The site on this SnoaL-like domain protein from Rhodobacterales posed a mixed chemical problem. A binder had to cover strands rich in aromatic and branched hydrophobic side chains while also accommodating scattered charges and the polar backbone of a neighboring loop.

The target sequence was: MHSLTGAFAAALSLATASLALADPASNSAKGAHAAYLAAINSNDLTQFLETVTDDIVFIAPDSPVMSGKGEVGPWVAGYFAAVETHWDKRSEEFVVSGGWAFERYAYVATDTMRESGETLTSTGHGVNIYRLEDDGVWRVARDIWVSGPVAQQEVSLLAGCAGGVGPC

The starting design, a 64-residue minibinder with two helices at the interface, was: DFDFSGFTDEDADEFEEDLKDIYRLIYDVLREKLGFSEEKANEVASTYASYIAFHRLVRRLRRR

None of these binders was made or assayed; all structures and binding effects were computed. Every mutation was in the binder, and the starting design was the first running best.

Round 1 introduced F7K+V29A+F54I+R56Q. Val29 had rested on target Trp100 and Ile129, and Arg56 had hydrogen-bonded to the backbone of target Ala60 and Ser63; neither phenylalanine had a steady contact. Predicted binding fell sharply. The complex could not be modelled reliably, perhaps because alanine covered less hydrophobic surface and glutamine fell short of the loop.

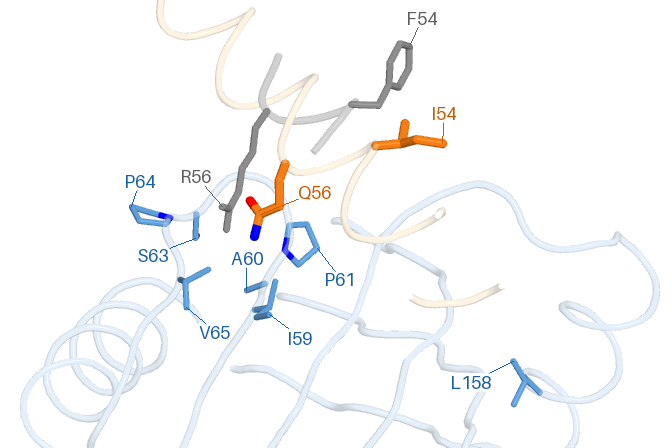
R56Q and F54I near target Ala60, Pro61 and Ser63, with old side chains gray, new ones orange and target residues blue. Dashes in these pictures mark polar contacts in a single prediction; the text goes by what most predictions agree on, which may be fewer bonds.

Round 2 tried L34M+F36E. Leu34 had touched target Trp100, Ala101, Phe102 and Ile129, while Phe36, in the loop between the helices, had covered target Val95 and Phe102. Once these were introduced, the modelled interaction weakened greatly. No dependable pose emerged; a carboxylate probably suited that greasy patch poorly.

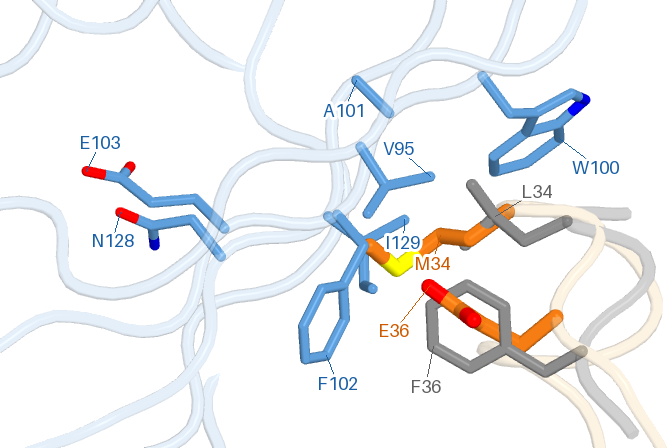
L34M and F36E, overlaid on the earlier pose, beside target Val95, Trp100 and Phe102.

Round 3 combined F4H+I26V+I52V+L57D. Ile26 had met target Ile144, and Ile52 target Ile59 and Val146; the other two had no steady contact. Judged against the running best, the set conferred diminished predicted binding. Val26 only grazed target Ile144, Val52 lay against target Ile59 and Ile144, and binder Leu34 lost target Ile129. The shorter side chains may have loosened the fit.

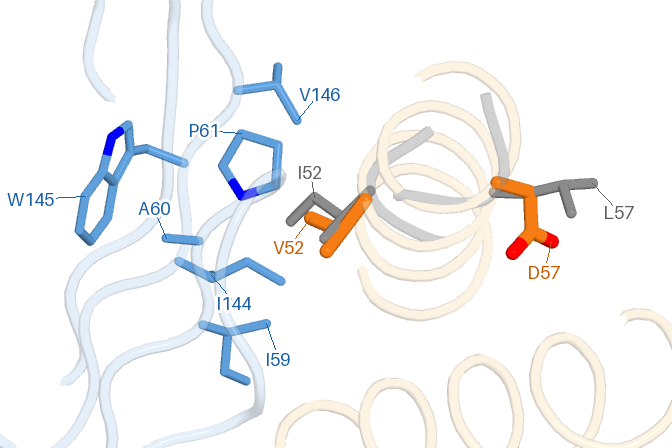
I52V and L57D near target Ile59, Ile144 and Val146, with the old binder overlaid on the new pose.

Round 4 made F15L+K40S+V44I+R56Q. Lys40 had formed a salt bridge with target Glu93, Val44 had touched target Phe102, and Arg56 had bonded to the target loop; Phe15 had no steady partner. The computed consequence was much weaker binding. The pose was uncertain, possibly because polar anchors at both ends of the second helix were removed together.

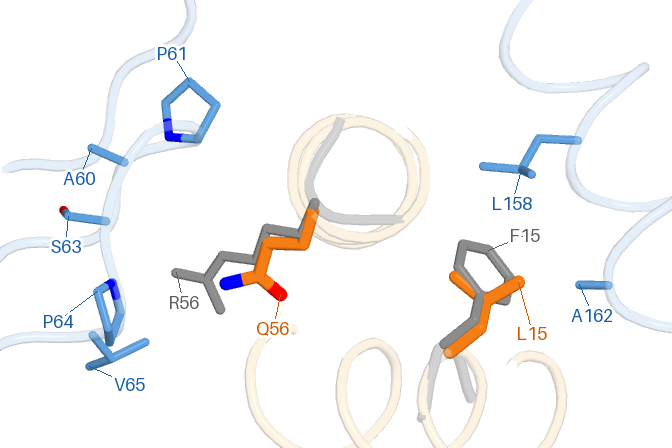
R56Q and F15L, overlaid on the earlier pose, near target Ala60, Ser63 and Leu158.

Round 5 paired L34E+F54M, changing the leucine beside target Trp100 and Phe102 and a phenylalanine without steady contact. This binder was predicted to stick less well than the running best. It adopted a different pose, with Glu34 against target Leu45 and Met54 still unengaged. The original hydrophobic patch may have disfavored the charge.

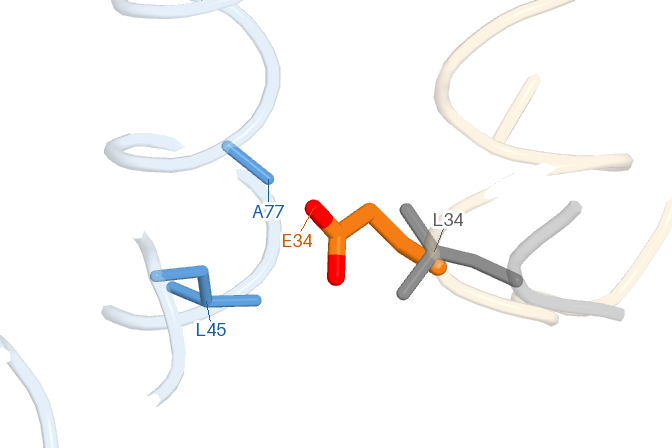
L34E near target Leu45 and Ala77, with the old binder overlaid on the new pose.

Round 6 introduced D1M+V29I+V44I+Y48F. Asp1 had no steady contact, Val29 had touched target Trp100 and Ile129, and Val44 target Phe102. Tyr48 had spanned target His125, Gly126, Val127, Ile144 and Val146, hydrogen-bonding to the histidine. Our model suggested enhanced recognition of the target, and this became the running best, with all four mutations carried forward.

Ile29 additionally reached target Arg142, Ile44 stayed on target Phe102, and Met1 made no steady contact. Phe48 kept most of the ring's contacts but lost the hydrogen bond and target Val146, while binder Leu34 lost target Ile129. Fuller hydrophobic coverage may have outweighed these losses, though no mutation was tested alone.

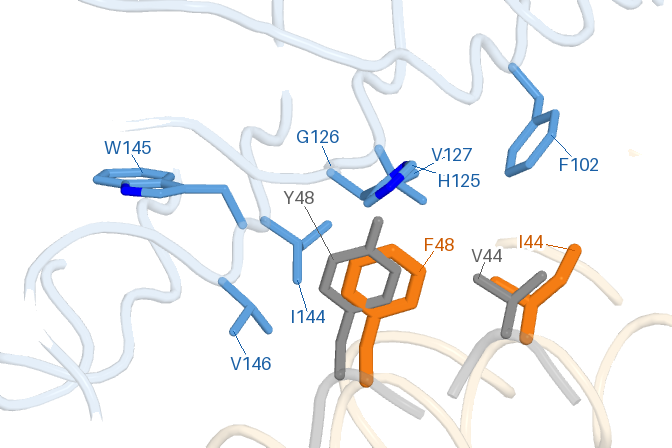
Y48F and V44I beside target Phe102, His125, Val127 and Ile144.

Round 7 tried L34E+F48Y+H55A+R56E. Leu34 had sat by target Trp100 and Phe102, Phe48 by target Val127 and Ile144, His55 on target Pro61, and Arg56 along the same loop. Predicted binding went down steeply. No trustworthy complex emerged. Glutamate could not replace arginine as a hydrogen-bond donor and might have been repelled by target Asp62.

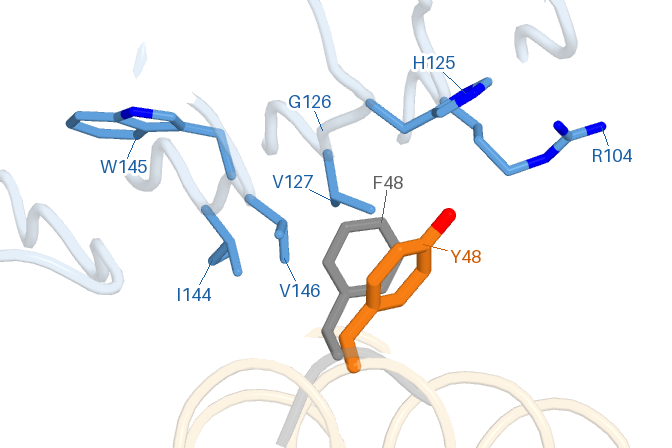
F48Y, overlaid on the earlier pose, beside target His125, Val127 and Ile144.

Round 8 made L34I+F36H+Y51F+H55M. Leu34 and Phe36 had shared target Phe102, Tyr51 had touched target Val146, and His55 target Pro61. With these in place, the computed interaction weakened severely. The binder could not be placed with confidence. The more polar ring at 36 was one plausible cause among several.

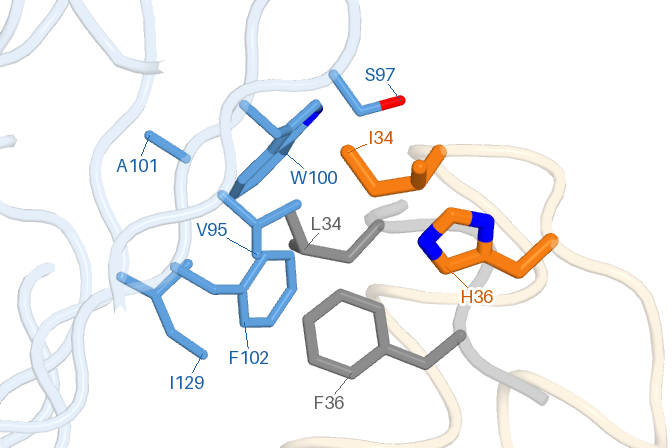
L34I and F36H near target Val95, Trp100 and Phe102.

Round 9 paired K33E+L34V. Lys33 had lain against target Trp100, and Leu34 against target Trp100, Ala101 and Phe102. Relative to the running best, the pair conferred greatly diminished predicted binding. The pose was unresolved. An electron-rich tryptophan ring generally suits lysine better than glutamate, but this round could not separate the two mutations.

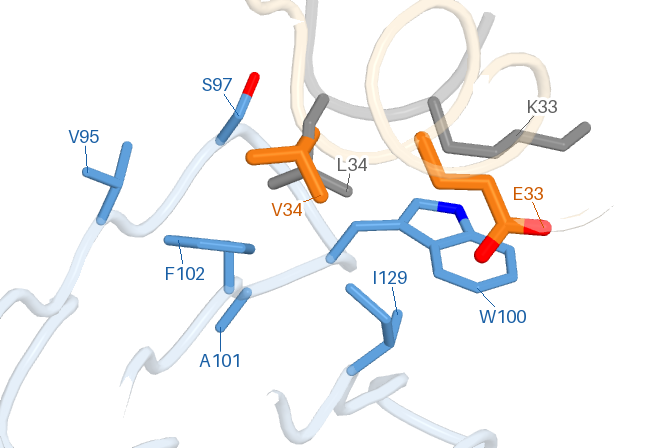
L34V and K33E, overlaid on the earlier pose, beside target Ser97, Trp100 and Phe102.

Round 10 tested I52W+R59Y. Ile52 had touched target Val146, and Arg59 had formed a salt bridge with target Asp62. The modelled consequence was weakened binding. Trp52 reached target Ile59 and Val65 and hydrogen-bonded to the backbone of target Ala60, while Tyr59 merely leaned on target Asp62. Binder Leu25 lost target Ile59 and Val65, and binder His55 lost target Pro61. The bulky indole apparently displaced existing contacts, and the lost salt bridge probably added to the cost.

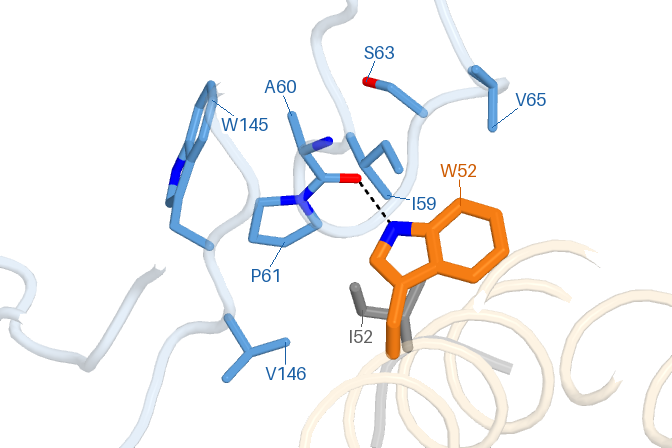
I52W among target Ile59, Ala60, Val65 and Val146.

Round 11 combined L25I+F36L+F48I+Y51R. Leu25 had met target Ile59 and Val65, Phe36 target Val95 and Phe102, Phe48 the strand around target Val127, and Tyr51 target Val146. This binder was expected to stick far less well than the running best. No reliable arrangement was found; smaller aliphatic groups may have failed to replace the broad rings at 36 and 48.

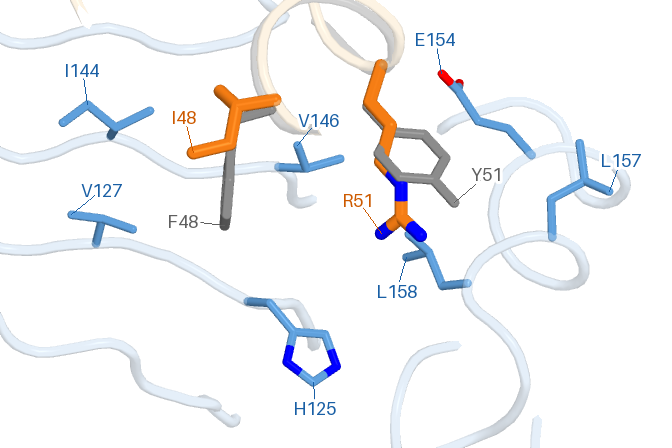
F48I and Y51R, overlaid on the earlier pose, near target His125, Val127 and Val146.

Round 12 introduced L34F+I44F, at two positions that had both touched target Phe102. Our model suggested that the pair strongly hindered recognition. The pose was indeterminate. Two more rings around one target phenylalanine probably crowded it, despite their hydrophobicity.

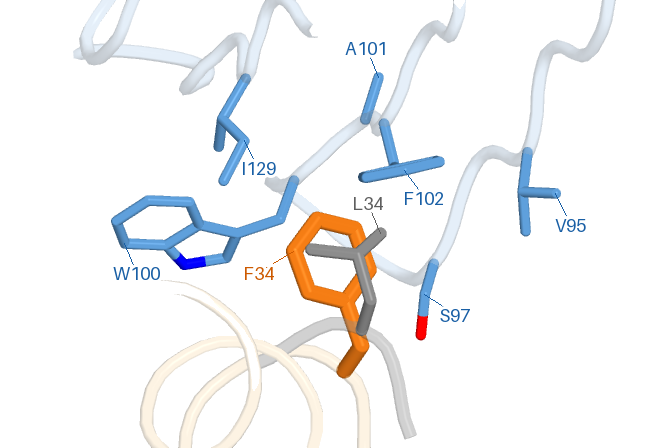
L34F beside target Trp100, Phe102 and Ile129.

Round 13 tried L34V+Y51G. Leu34 had contacted target Trp100, Ala101 and Phe102, and Tyr51 target Val146. Predicted binding went up, and both mutations were carried forward in the new running best.

Val34 touched target Phe102 and Ile129 and made a backbone hydrogen bond to target Ser97, while Gly51 only brushed target Val146. Binder Ile52 gained target Trp145, binder His55 hydrogen-bonded to target Ser147, and binder Arg59 to the backbone of target Asp62. Removing bulk may have let the helices settle closer. Because L34V had also appeared in round 9, its effect seemed to depend on its partner mutation.

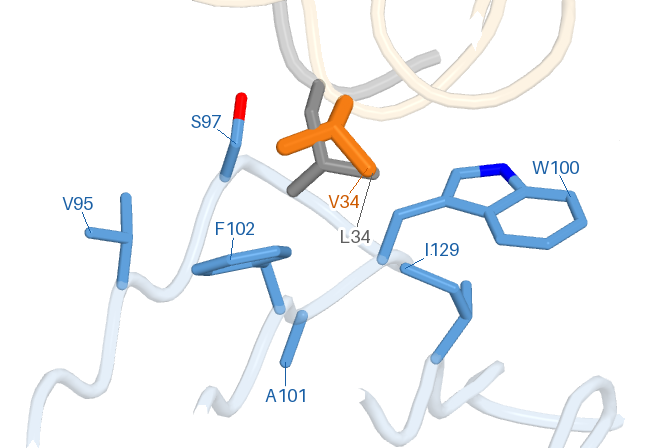
L34V beside target Ser97, Phe102 and Ile129.

Round 14 made L30E+I44A+F48Y+H55L. Leu30 and Ile44 had touched target Phe102, Phe48 had spanned target His125 to Val127, and His55 had hydrogen-bonded to target Asp62 and Ser147. Once these were introduced, the predicted interaction weakened drastically. No credible pose remained, plausibly because target Phe102 lost hydrophobic cover and leucine could not supply histidine's bonds.

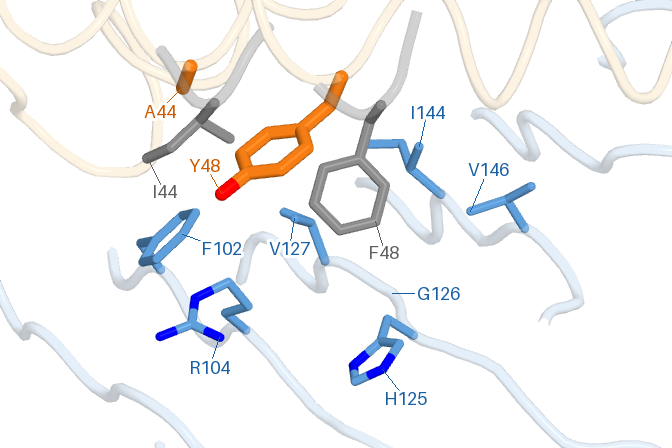
F48Y and I44A, overlaid on the earlier pose, near target Phe102, His125 and Val127.

Round 15 combined L25E+K33R+F36G+R56K. Leu25 had covered target Ile59 and Val65, Lys33 target Trp100, and Phe36 target Val95 and Phe102; Arg56 had bonded to the target loop. Judged against the running best, the set conferred far poorer computed binding. The complex was poorly defined. Charging one hydrophobic contact and deleting another seemed likelier causes than the two charge-preserving swaps.

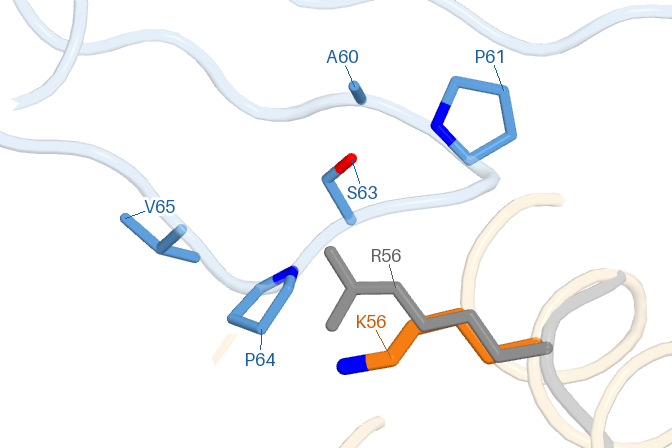
R56K, overlaid on the earlier pose, near target Ala60, Pro61 and Ser63.

Round 16 paired F36V+R56L. Phe36 had rested on target Val95 and Phe102, and Arg56 had bonded to the backbone of target Ala60 and Ser63. The predicted consequence was greatly weakened binding. Val36 held no steady contact, and Leu56 touched target Pro61 and Asp62 without hydrogen bonds. Binder His55 lost target Asp62 and binder Ile52 lost target Trp145. Gains elsewhere, including binder Ile52 on target Ile59, apparently could not offset the missing ring and arginine.

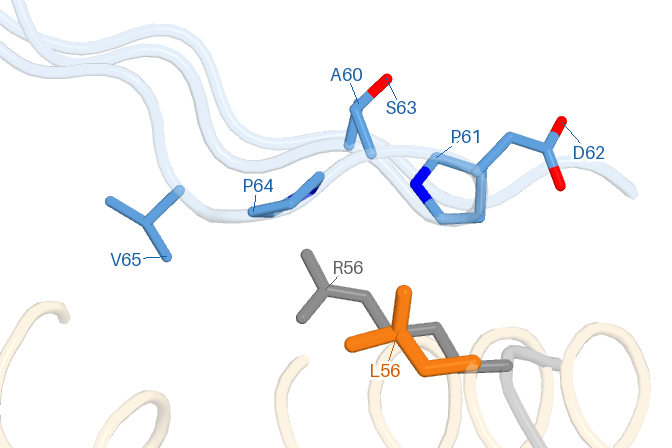
R56L beside target Ala60, Pro61, Asp62 and Ser63.

Round 17 introduced L25I+F36L+F48E+I52Y. Leu25 had touched target Ile59 and Val65, Phe36 target Val95 and Phe102, Phe48 target Val127 and its neighbors, and Ile52 target Trp145 and Val146. This binder was predicted to stick much worse than the running best. Its placement was unreliable. Burying a charge at 48 and enlarging 52 probably both disturbed the central interface.

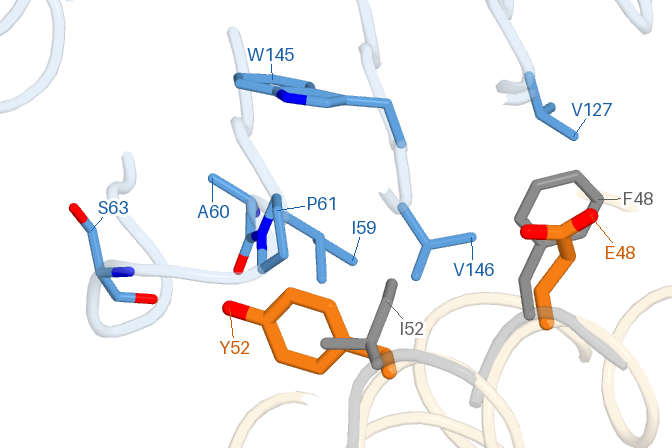
F48E and I52Y, overlaid on the earlier pose, near target Val127, Trp145 and Val146.

Round 18 tried I22L+K33H+F48Y+G51W. Ile22 had met target Ile59, Lys33 target Trp100, and Phe48 target His125 and nearby strand residues; Gly51 had skimmed target Val146. Our model suggested severely hindered recognition. Leu22 only glanced off target Ile59 and Val65, His33 kept target Trp100, Tyr48 lost target His125, and Trp51 lay on target Val146. Binder Ile52 and His55 lost the contacts gained in round 13, suggesting that renewed bulk at 51 held the helix away.

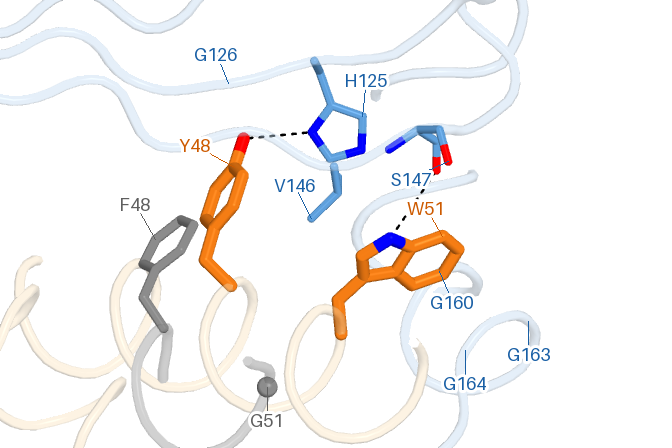
F48Y and G51W near target His125, Val146 and Ser147.

Round 19 made R56F+R59P. Arg56 had bonded to the backbone of target Ala60 and Ser63, and Arg59 to both the backbone and carboxylate of target Asp62. Predicted binding dropped heavily. No convincing pose was obtained. Neither replacement offered side-chain hydrogen bonds, and proline may also have distorted the helix.

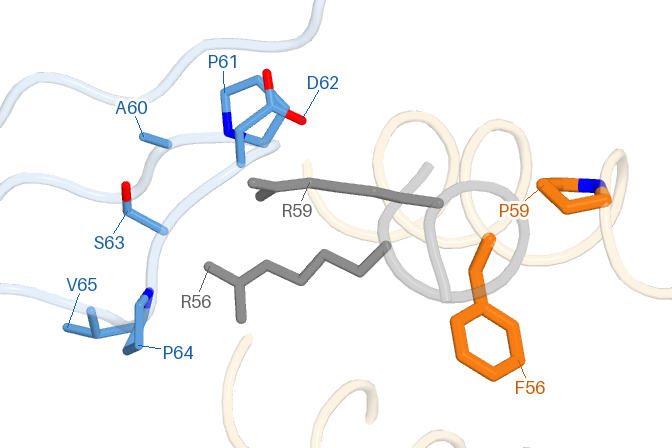
R56F and R59P, overlaid on the earlier pose, beside target Ala60, Asp62 and Ser63.

The overall best was the round 13 design, carrying D1M+V29I+L34V+V44I+Y48F+Y51G. It had a confidently modelled interface and far better predicted binding than the start.

Its sequence was: MFDFSGFTDEDADEFEEDLKDIYRLIYDILREKVGFSEEKANEIASTFASGIAFHRLVRRLRRR

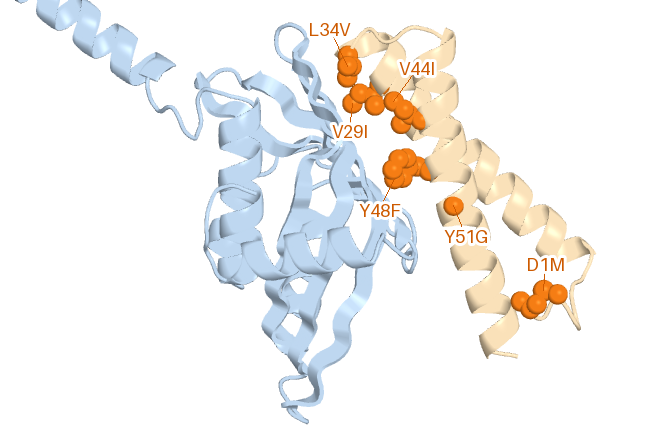
The final complex, with the target pale blue, the binder pale orange and side chains that differ from the start as orange spheres.

The predictions favored closely fitted hydrophobic side chains over the target's strands, although combined mutations left individual contributions uncertain. Binder Ile22 and Leu25 covered target Ile59, Ile26 met target Ile144, and Ile29 and Lys33 lay on target Trp100. Binder Leu30, Val34, Phe36 and Ile44 surrounded target Phe102, and every variant that replaced Phe36 fared much worse. The preferred second helix had an aromatic ring at 48 over target Val127 and Ile144, minimal bulk at 51, and isoleucine at 52 against target Trp145 and Val146.

At the edges, the predictions favored hydrogen-bond donors and positive charge: binder Lys40 for target Glu93, His55 for target Asp62 and Ser147, Arg56 for the loop backbone, and Arg59 for target Asp62. They argued against acidic residues on the hydrophobic face, large rings at 34 and 44 together or at 52, and any replacement of the arginines that held the target loop.